# Binder edits against a cyanobacterial UspA domain

The target was a UspA domain-containing protein from Cyanobacteriota.

Target sequence: MYTRILVALDRSPMSEQVFQQAIDVAKATNANIMLLHVLSPDEEGSPDISLMREEYYPGLSSEIAELHRQQWREFETQGIEMLRDRSEQATKAGVKAEFEQVFGTPSRVICDYARKWKADLIILGRRGHSGIKELFLGSVSNYVLHHAPASVLTIQSSGKDTQVSQKQQAEVLS

Starting binder sequence: ELYSLKYFELGKLTPIFLTFKGEPYEAMSARDKDGDFYLYPINEGVSDELFDEIEEFVKDYLDQ

Predicted complex (target, then binder):
Amino acid sequence: MYTRILVALDRSPMSEQVFQQAIDVAKATNANIMLLHVLSPDEEGSPDISLMREEYYPGLSSEIAELHRQQWREFETQGIEMLRDRSEQATKAGVKAEFEQVFGTPSRVICDYARKWKADLIILGRRGHSGIKELFLGSVSNYVLHHAPASVLTIQSSGKDTQVSQKQQAEVLS
Amino acid sequence: ELYSLKYFELGKLTPIFLTFKGEPYEAMSARDKDGDFYLYPINEGVSDELFDEIEEFVKDYLDQ
Repeated sequence: MYTRILVALDRSPMSEQVFQQAIDVAKATNANIMLLHVLSPDEEGSPDISLMREEYYPGLSSEIAELHRQQWREFETQGIEMLRDRSEQATKAGVKAEFEQVFGTPSRVICDYARKWKADLIILGRRGHSGIKELFLGSVSNYVLHHAPASVLTIQSSGKDTQVSQKQQAEVLS
Repeated sequence: ELYSLKYFELGKLTPIFLTFKGEPYEAMSARDKDGDFYLYPINEGVSDELFDEIEEFVKDYLDQ
């Protein structure tokens, strides 16, 4: 029986389905959840990380560098707001939830954080943003499946009717 | 809990430049609120094995 579930989320539409199914699993197992957002340049909508390197070129505009840092701060803020909203939803569903945002390489952060937090289950989406990089290269879920210190559940979305798809997937998983 | 305090302490990225086995690498690093270290290599095509070696090398260096 699972007692500590790590849920990897990003700001993609897929993360809503990942979150809802994680709540269903946590309720069924009376588990606590940790909502983890890995802040990464790989995430869709993230600012271009190469602009952060420009502060090492003498004479480059500090205004441009500061604008880039502000874009990163806004990106961080939007992620925290998502985590807070999801945590409140979990509480309303009767699930004890914590949340955390960590910068890094998603596959590595997920595994390292699962080890640190002593997760016994990791829940994440199988499909990435536009999908090509993650689907083609074996992606975050592939790495996590092979290296995680815990059981792994991957969520696959139909992509259209989220409410109906989540119900059907939950029945299959029960 | 103040969002501004979290962002000022957790959102700082530190660039790392190194040579490992004769090749140059660049990465961004950060620490979370507990001080745990995380790495994002900027170079394309860094394999899982190479990532592990670079991360271990950087962590050993930072421990000194």

Nothing was measured in a laboratory: every structure and outcome below was computed.

## Variant 1

The edit was Pro41 to Lys, in the binder's fourth strand, where proline grazed target Thr105. Predicted binding fell sharply, and the starting design remained the incumbent. No reliable pose emerged; proline may have mattered more for backbone shape than for contact.

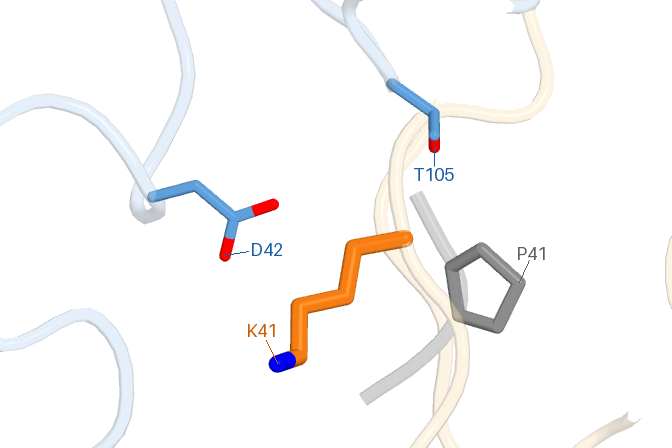
Pro41 to Lys overlaid on the earlier pose near target Asp42 and Thr105, with the old side chain gray, the new orange and target residues blue. Here and below, any dashes link polar atoms that lie close in one sampled model; the text counts only contacts that most of the models share.

## Variant 2

Ala30 to Phe, in the third strand, accompanied Phe51 to Leu, in the helix. Ala30 had packed against target Phe103, and Phe51 against target Thr105 and Arg108. The variant lost to the incumbent on predicted affinity. Its placement was uncertain, so crowding at 30 and reduced packing at 51 were both possible causes.

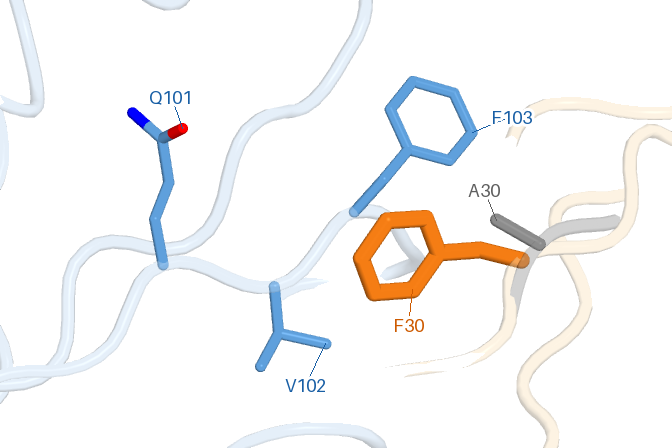
Ala30 to Phe beside target Gln101, Val102 and Phe103.

## Variant 3

Two changes were made: Asp34 to Tyr, in a loop salt-bridged to target Lys116, and Phe51 to Trp, facing target Thr105 and Arg108. The outcome was a steep decline in predicted binding. Without a dependable pose, the lost charge could not be separated from the larger ring.

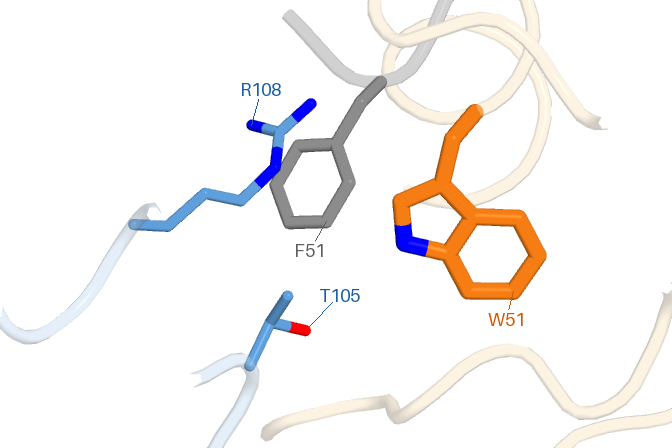
Phe51 to Trp beside target Thr105 and Arg108.

## Variant 4

Tyr40 to Arg replaced a fourth-strand ring that contacted target Pro41, Asp42 and Phe103 through Thr105, hydrogen-bonding to Asp42. With arginine in place, predicted engagement was far worse than the incumbent's. No trustworthy pose resulted; a flexible, charged chain probably could not reproduce the ring's broad packing.

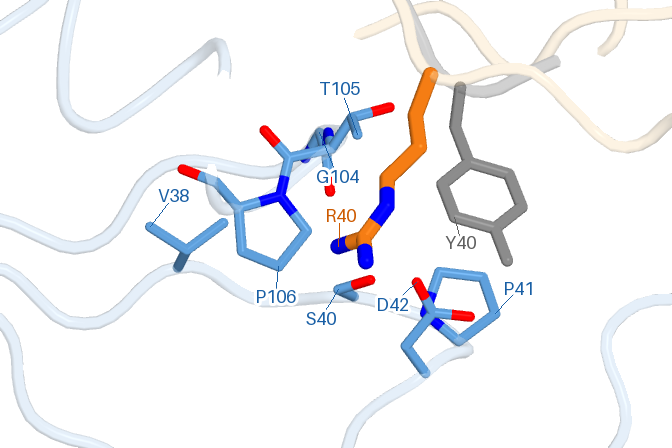
Tyr40 to Arg overlaid on the earlier pose near target Pro41, Asp42, Gly104 and Thr105.

## Variant 5

Ile42 to Leu altered a loop residue resting on target Arg53. Predicted binding rose, and this variant became the incumbent. Leucine only brushed target Ile49 and Arg53, so contacts did not explain the gain; its different branching may have suited the loop.

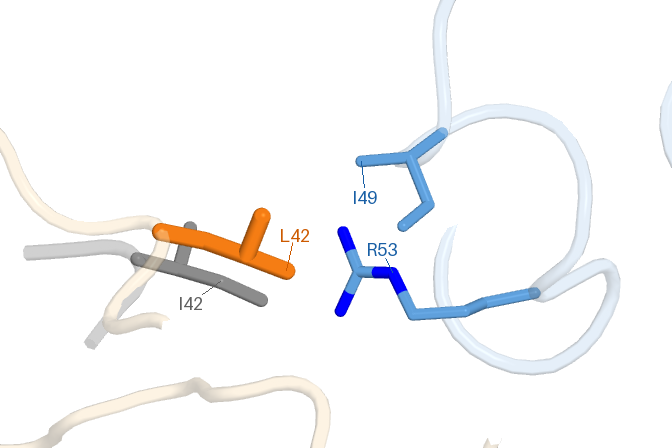
Ile42 to Leu beside target Ile49 and Arg53.

## Variant 6

Phe17 to Arg removed a second-strand ring lying against target Tyr56. The variant roughly tied on predicted affinity and was not kept. Arginine found no stable partner, while binder Lys33 gained a salt bridge to target Glu100. The ring apparently contributed little.

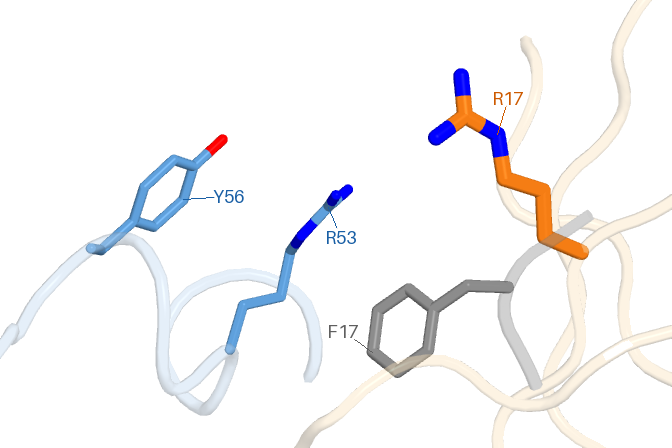
Phe17 to Arg near target Arg53 and Tyr56.

## Variant 7

Phe8 to Glu, in the first strand, was combined with Phe17 to Arg. The rings had touched target Met52 and Tyr56, respectively. Predicted binding declined. Glu8 held no steady contact, and Arg17 skimmed target Arg53 and Glu55. Since Arg17 alone had been neutral, Glu8 was the likelier cause, perhaps by bringing negative charge near target Glu55.

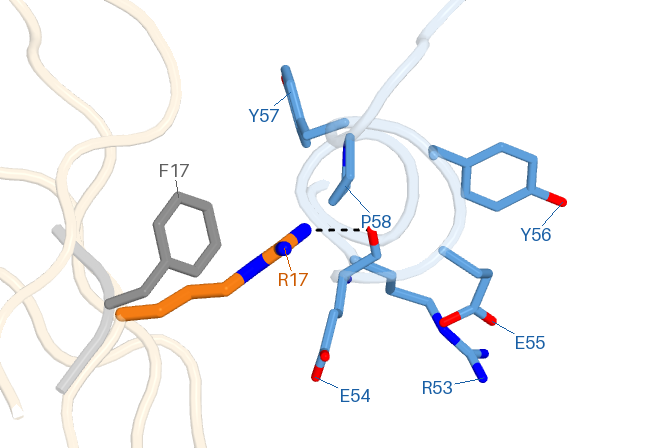
Phe17 to Arg beside target residues Arg53 through Pro58.

## Variant 8

Leu13 to Tyr changed a second-strand residue packed against target Ile49, Trp72 and Phe103. With tyrosine in place, modelled engagement was far better, making this the incumbent. The ring packed against Trp72 and Phe103 and hydrogen-bonded to target Trp72 and Glu76; binder Lys33 also paired with target Glu100. Tyrosine probably suited an aromatic patch with a polar rim.

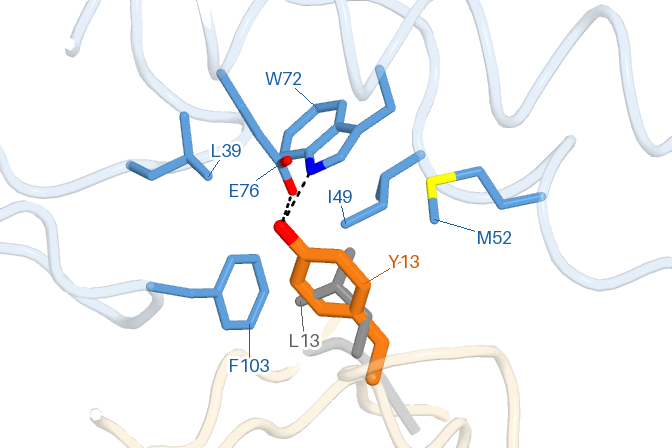
Leu13 to Tyr among target Ile49, Trp72, Glu76 and Phe103.

## Variant 9

Asp32 to Met, in the third strand, came with Pro41 to Asn. Asp32 had formed a salt bridge with target Lys116, and Pro41 had lightly touched target Thr105. Predicted binding dropped steeply. Neither replacement held a contact, and the binder shifted, rearranging its first-strand contacts. Either the lost charge or a loosened backbone could have been responsible.

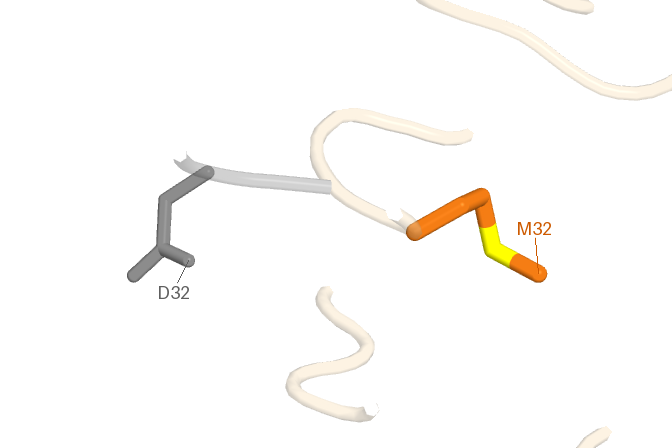
Asp32 to Met, with the old binder overlaid on the new pose and no target residue near enough to draw.

## Variant 10

Asp34 to Trp replaced the loop's salt bridge partner for target Lys116. The variant lost heavily on predicted affinity. Tryptophan packed against target Glu100, Tyr113 and Lys116, but binder contacts with target Arg53 and Arg69 were lost elsewhere. Added packing apparently could not substitute for charge pairing.

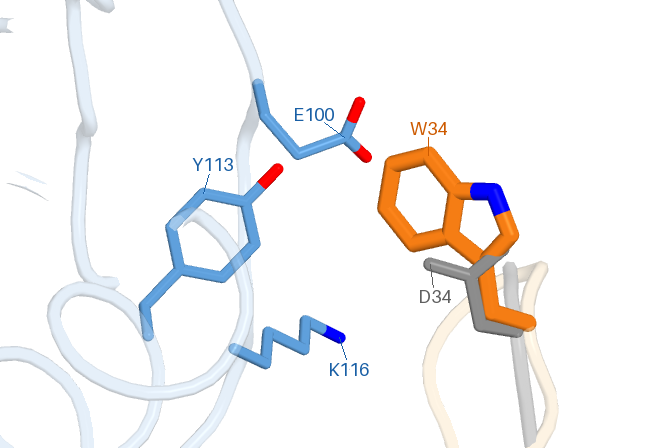
Asp34 to Trp beside target Glu100, Tyr113 and Lys116.

## Variant 11

The edits were Pro15 to Tyr and Glu26 to Tyr, in the second and third strands. Both old residues had met target Arg53, by packing and a salt bridge, respectively. Predicted binding improved, and both edits entered the incumbent.

Tyr15 packed against target Met52 and hydrogen-bonded to target His68 and Trp72, while Tyr26 packed against and hydrogen-bonded to Arg53. Binder Leu10 gained contacts with target Ala65 and His68, although Tyr13 lost its hydrogen bond to Trp72. Wider coverage of the target's helices plausibly helped, but neither edit was tested alone.

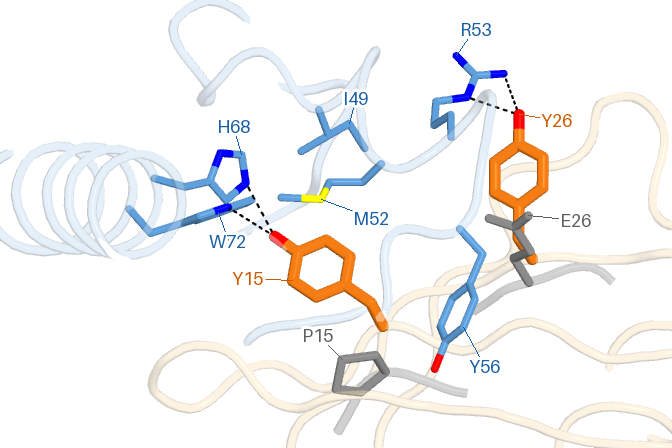
Pro15 to Tyr and Glu26 to Tyr among target Met52, Arg53, His68 and Trp72.

## Variant 12

Leu10 to Gln, in the first strand, accompanied Tyr26 to Ala. Leu10 had touched target Ala65, His68 and Arg69, and Tyr26 target Arg53. Modelled engagement about matched that of the incumbent, which was retained. Gln10 hydrogen-bonded to Arg53 and packed against Arg69, while Ala26 met target Tyr56. Glutamine may have compensated for the missing tyrosine.

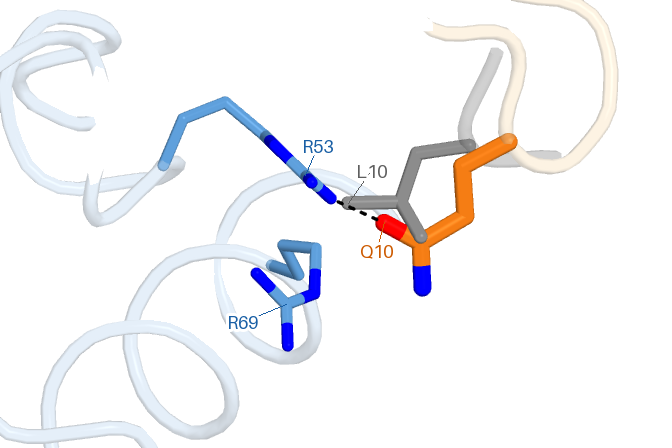
Leu10 to Gln near target Arg53 and Arg69, with the old binder overlaid on the new pose.

## Variant 13

Asp32 to Met, alone this time, removed a salt bridge to target Lys116. Predicted binding fell sharply. No reliable pose remained, suggesting that this acid was an anchor and that its loss could have sufficed to undermine variant 9.

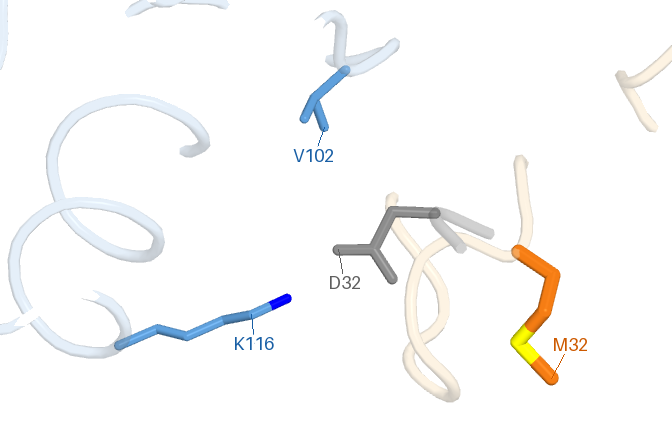
Asp32 to Met overlaid on the earlier pose near target Val102 and Lys116.

## Variant 14

Phe8 to Arg was paired with Asp34 to Glu. Phe8 had rested on target Met52, and Asp34 had paired with target Lys116. The variant about tied on predicted affinity and was set aside. Glu34 preserved the salt bridge, while Arg8 grazed target Glu55, Tyr56, Tyr57 and Leu60. Charge seemed more important than length at 34, and a ring seemed optional at 8.

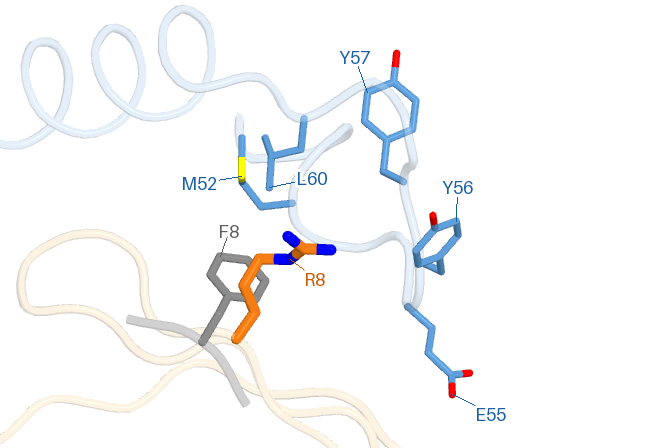
Phe8 to Arg near target Met52, Glu55, Tyr56, Tyr57 and Leu60.

## Variant 15

Tyr38 to Phe removed the hydroxyl from a fourth-strand ring packed against target Val102 and Val109. Predicted binding was essentially unchanged, and the incumbent stood. Phenylalanine kept both contacts and also touched target Asp112 and Tyr113, so the hydroxyl appeared dispensable.

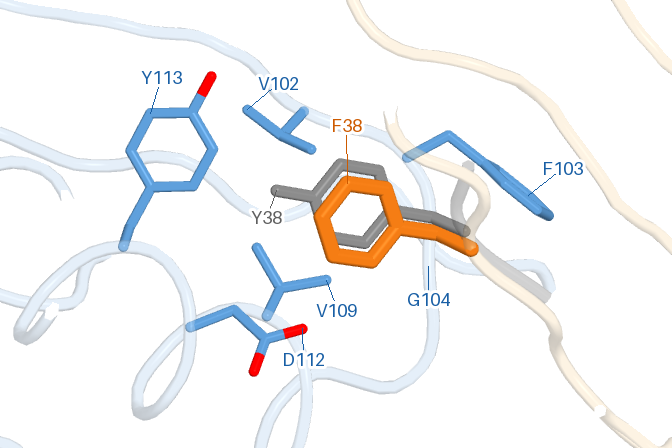
Tyr38 to Phe among target Val102, Val109, Asp112 and Tyr113.

## Variant 16

Phe17 to Arg was made again, with the ring now lying against target Glu55. Modelled engagement was about as good as the incumbent's, and the edit was not kept. Arginine formed a salt bridge with Glu55 and packed against target Tyr57, while binder Lys6 lost contact with target Tyr56. Solvent exposure may have limited the new bridge's value.

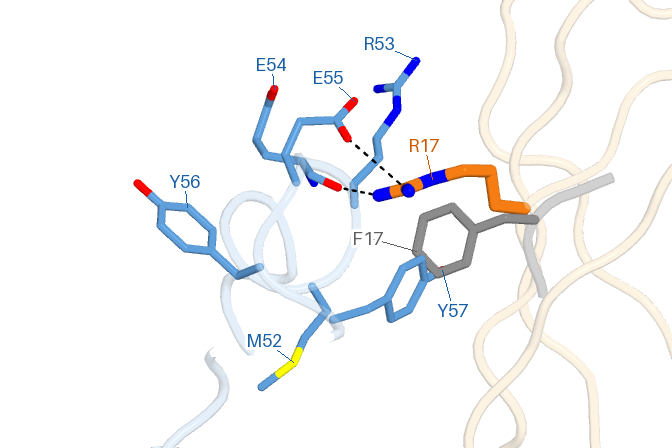
Phe17 to Arg beside target residues Met52 through Tyr57.

## Variant 17

Leu39 to Thr altered a fourth-strand residue whose backbone hydrogen-bonded to target Thr105. Predicted binding fell. Those bonds persisted, so direct contacts did not explain the decline; leucine may have supported the binder's own core.

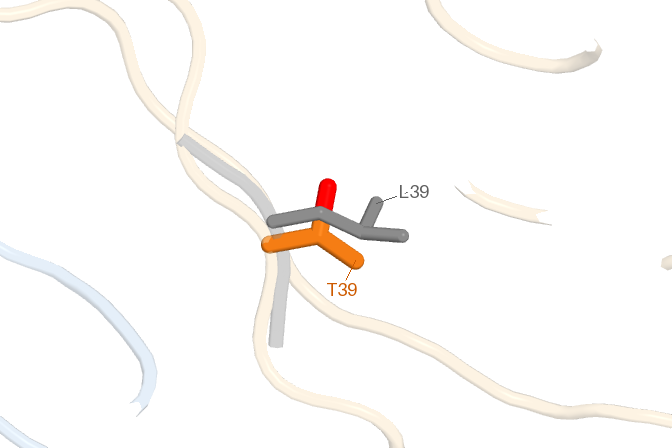
Leu39 to Thr, with no target residue near enough to draw.

## What the target wants from a binder

Variant 11 was the best design overall, carrying Leu13 to Tyr, Pro15 to Tyr, Glu26 to Tyr and Ile42 to Leu. Its predicted binding far exceeded the starting design's, with a confidently modelled interface.

Final binder sequence: ELYSLKYFELGKYTYIFLTFKGEPYYAMSARDKDGDFYLYPLNEGVSDELFDEIEEFVKDYLDQ

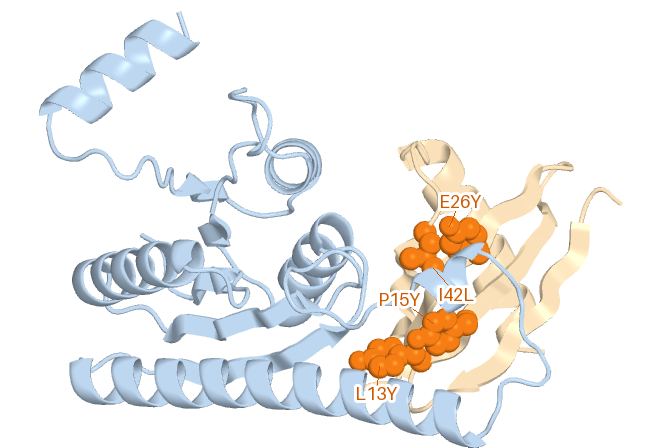
The final complex, with the target pale blue, the binder pale orange and side chains changed from the start as orange spheres.

The predictions favored tyrosine at binder position 13, against target Trp72, Glu76 and Phe103, and at 40, against target Asp42 and Phe103 through Thr105. They also favored acids at 32 and 34, facing target Lys116. Tyrosines at 15 and 26 helped as a pair, though 26 appeared replaceable. Leucine was preferred at 39 and 42, and proline at 41, while either tyrosine or phenylalanine served at 38.

Binder Ala30 and Phe51 were best left alone, although neither was varied singly. Binder Asp48 and Asp52 paired with target Arg108 but were never tested. Positions 8, 10 and 17 appeared more permissive. The predictions argued against uncharged replacements facing Lys116, arginine at 40, lysine at 41, threonine at 39 and probably an acid at 8.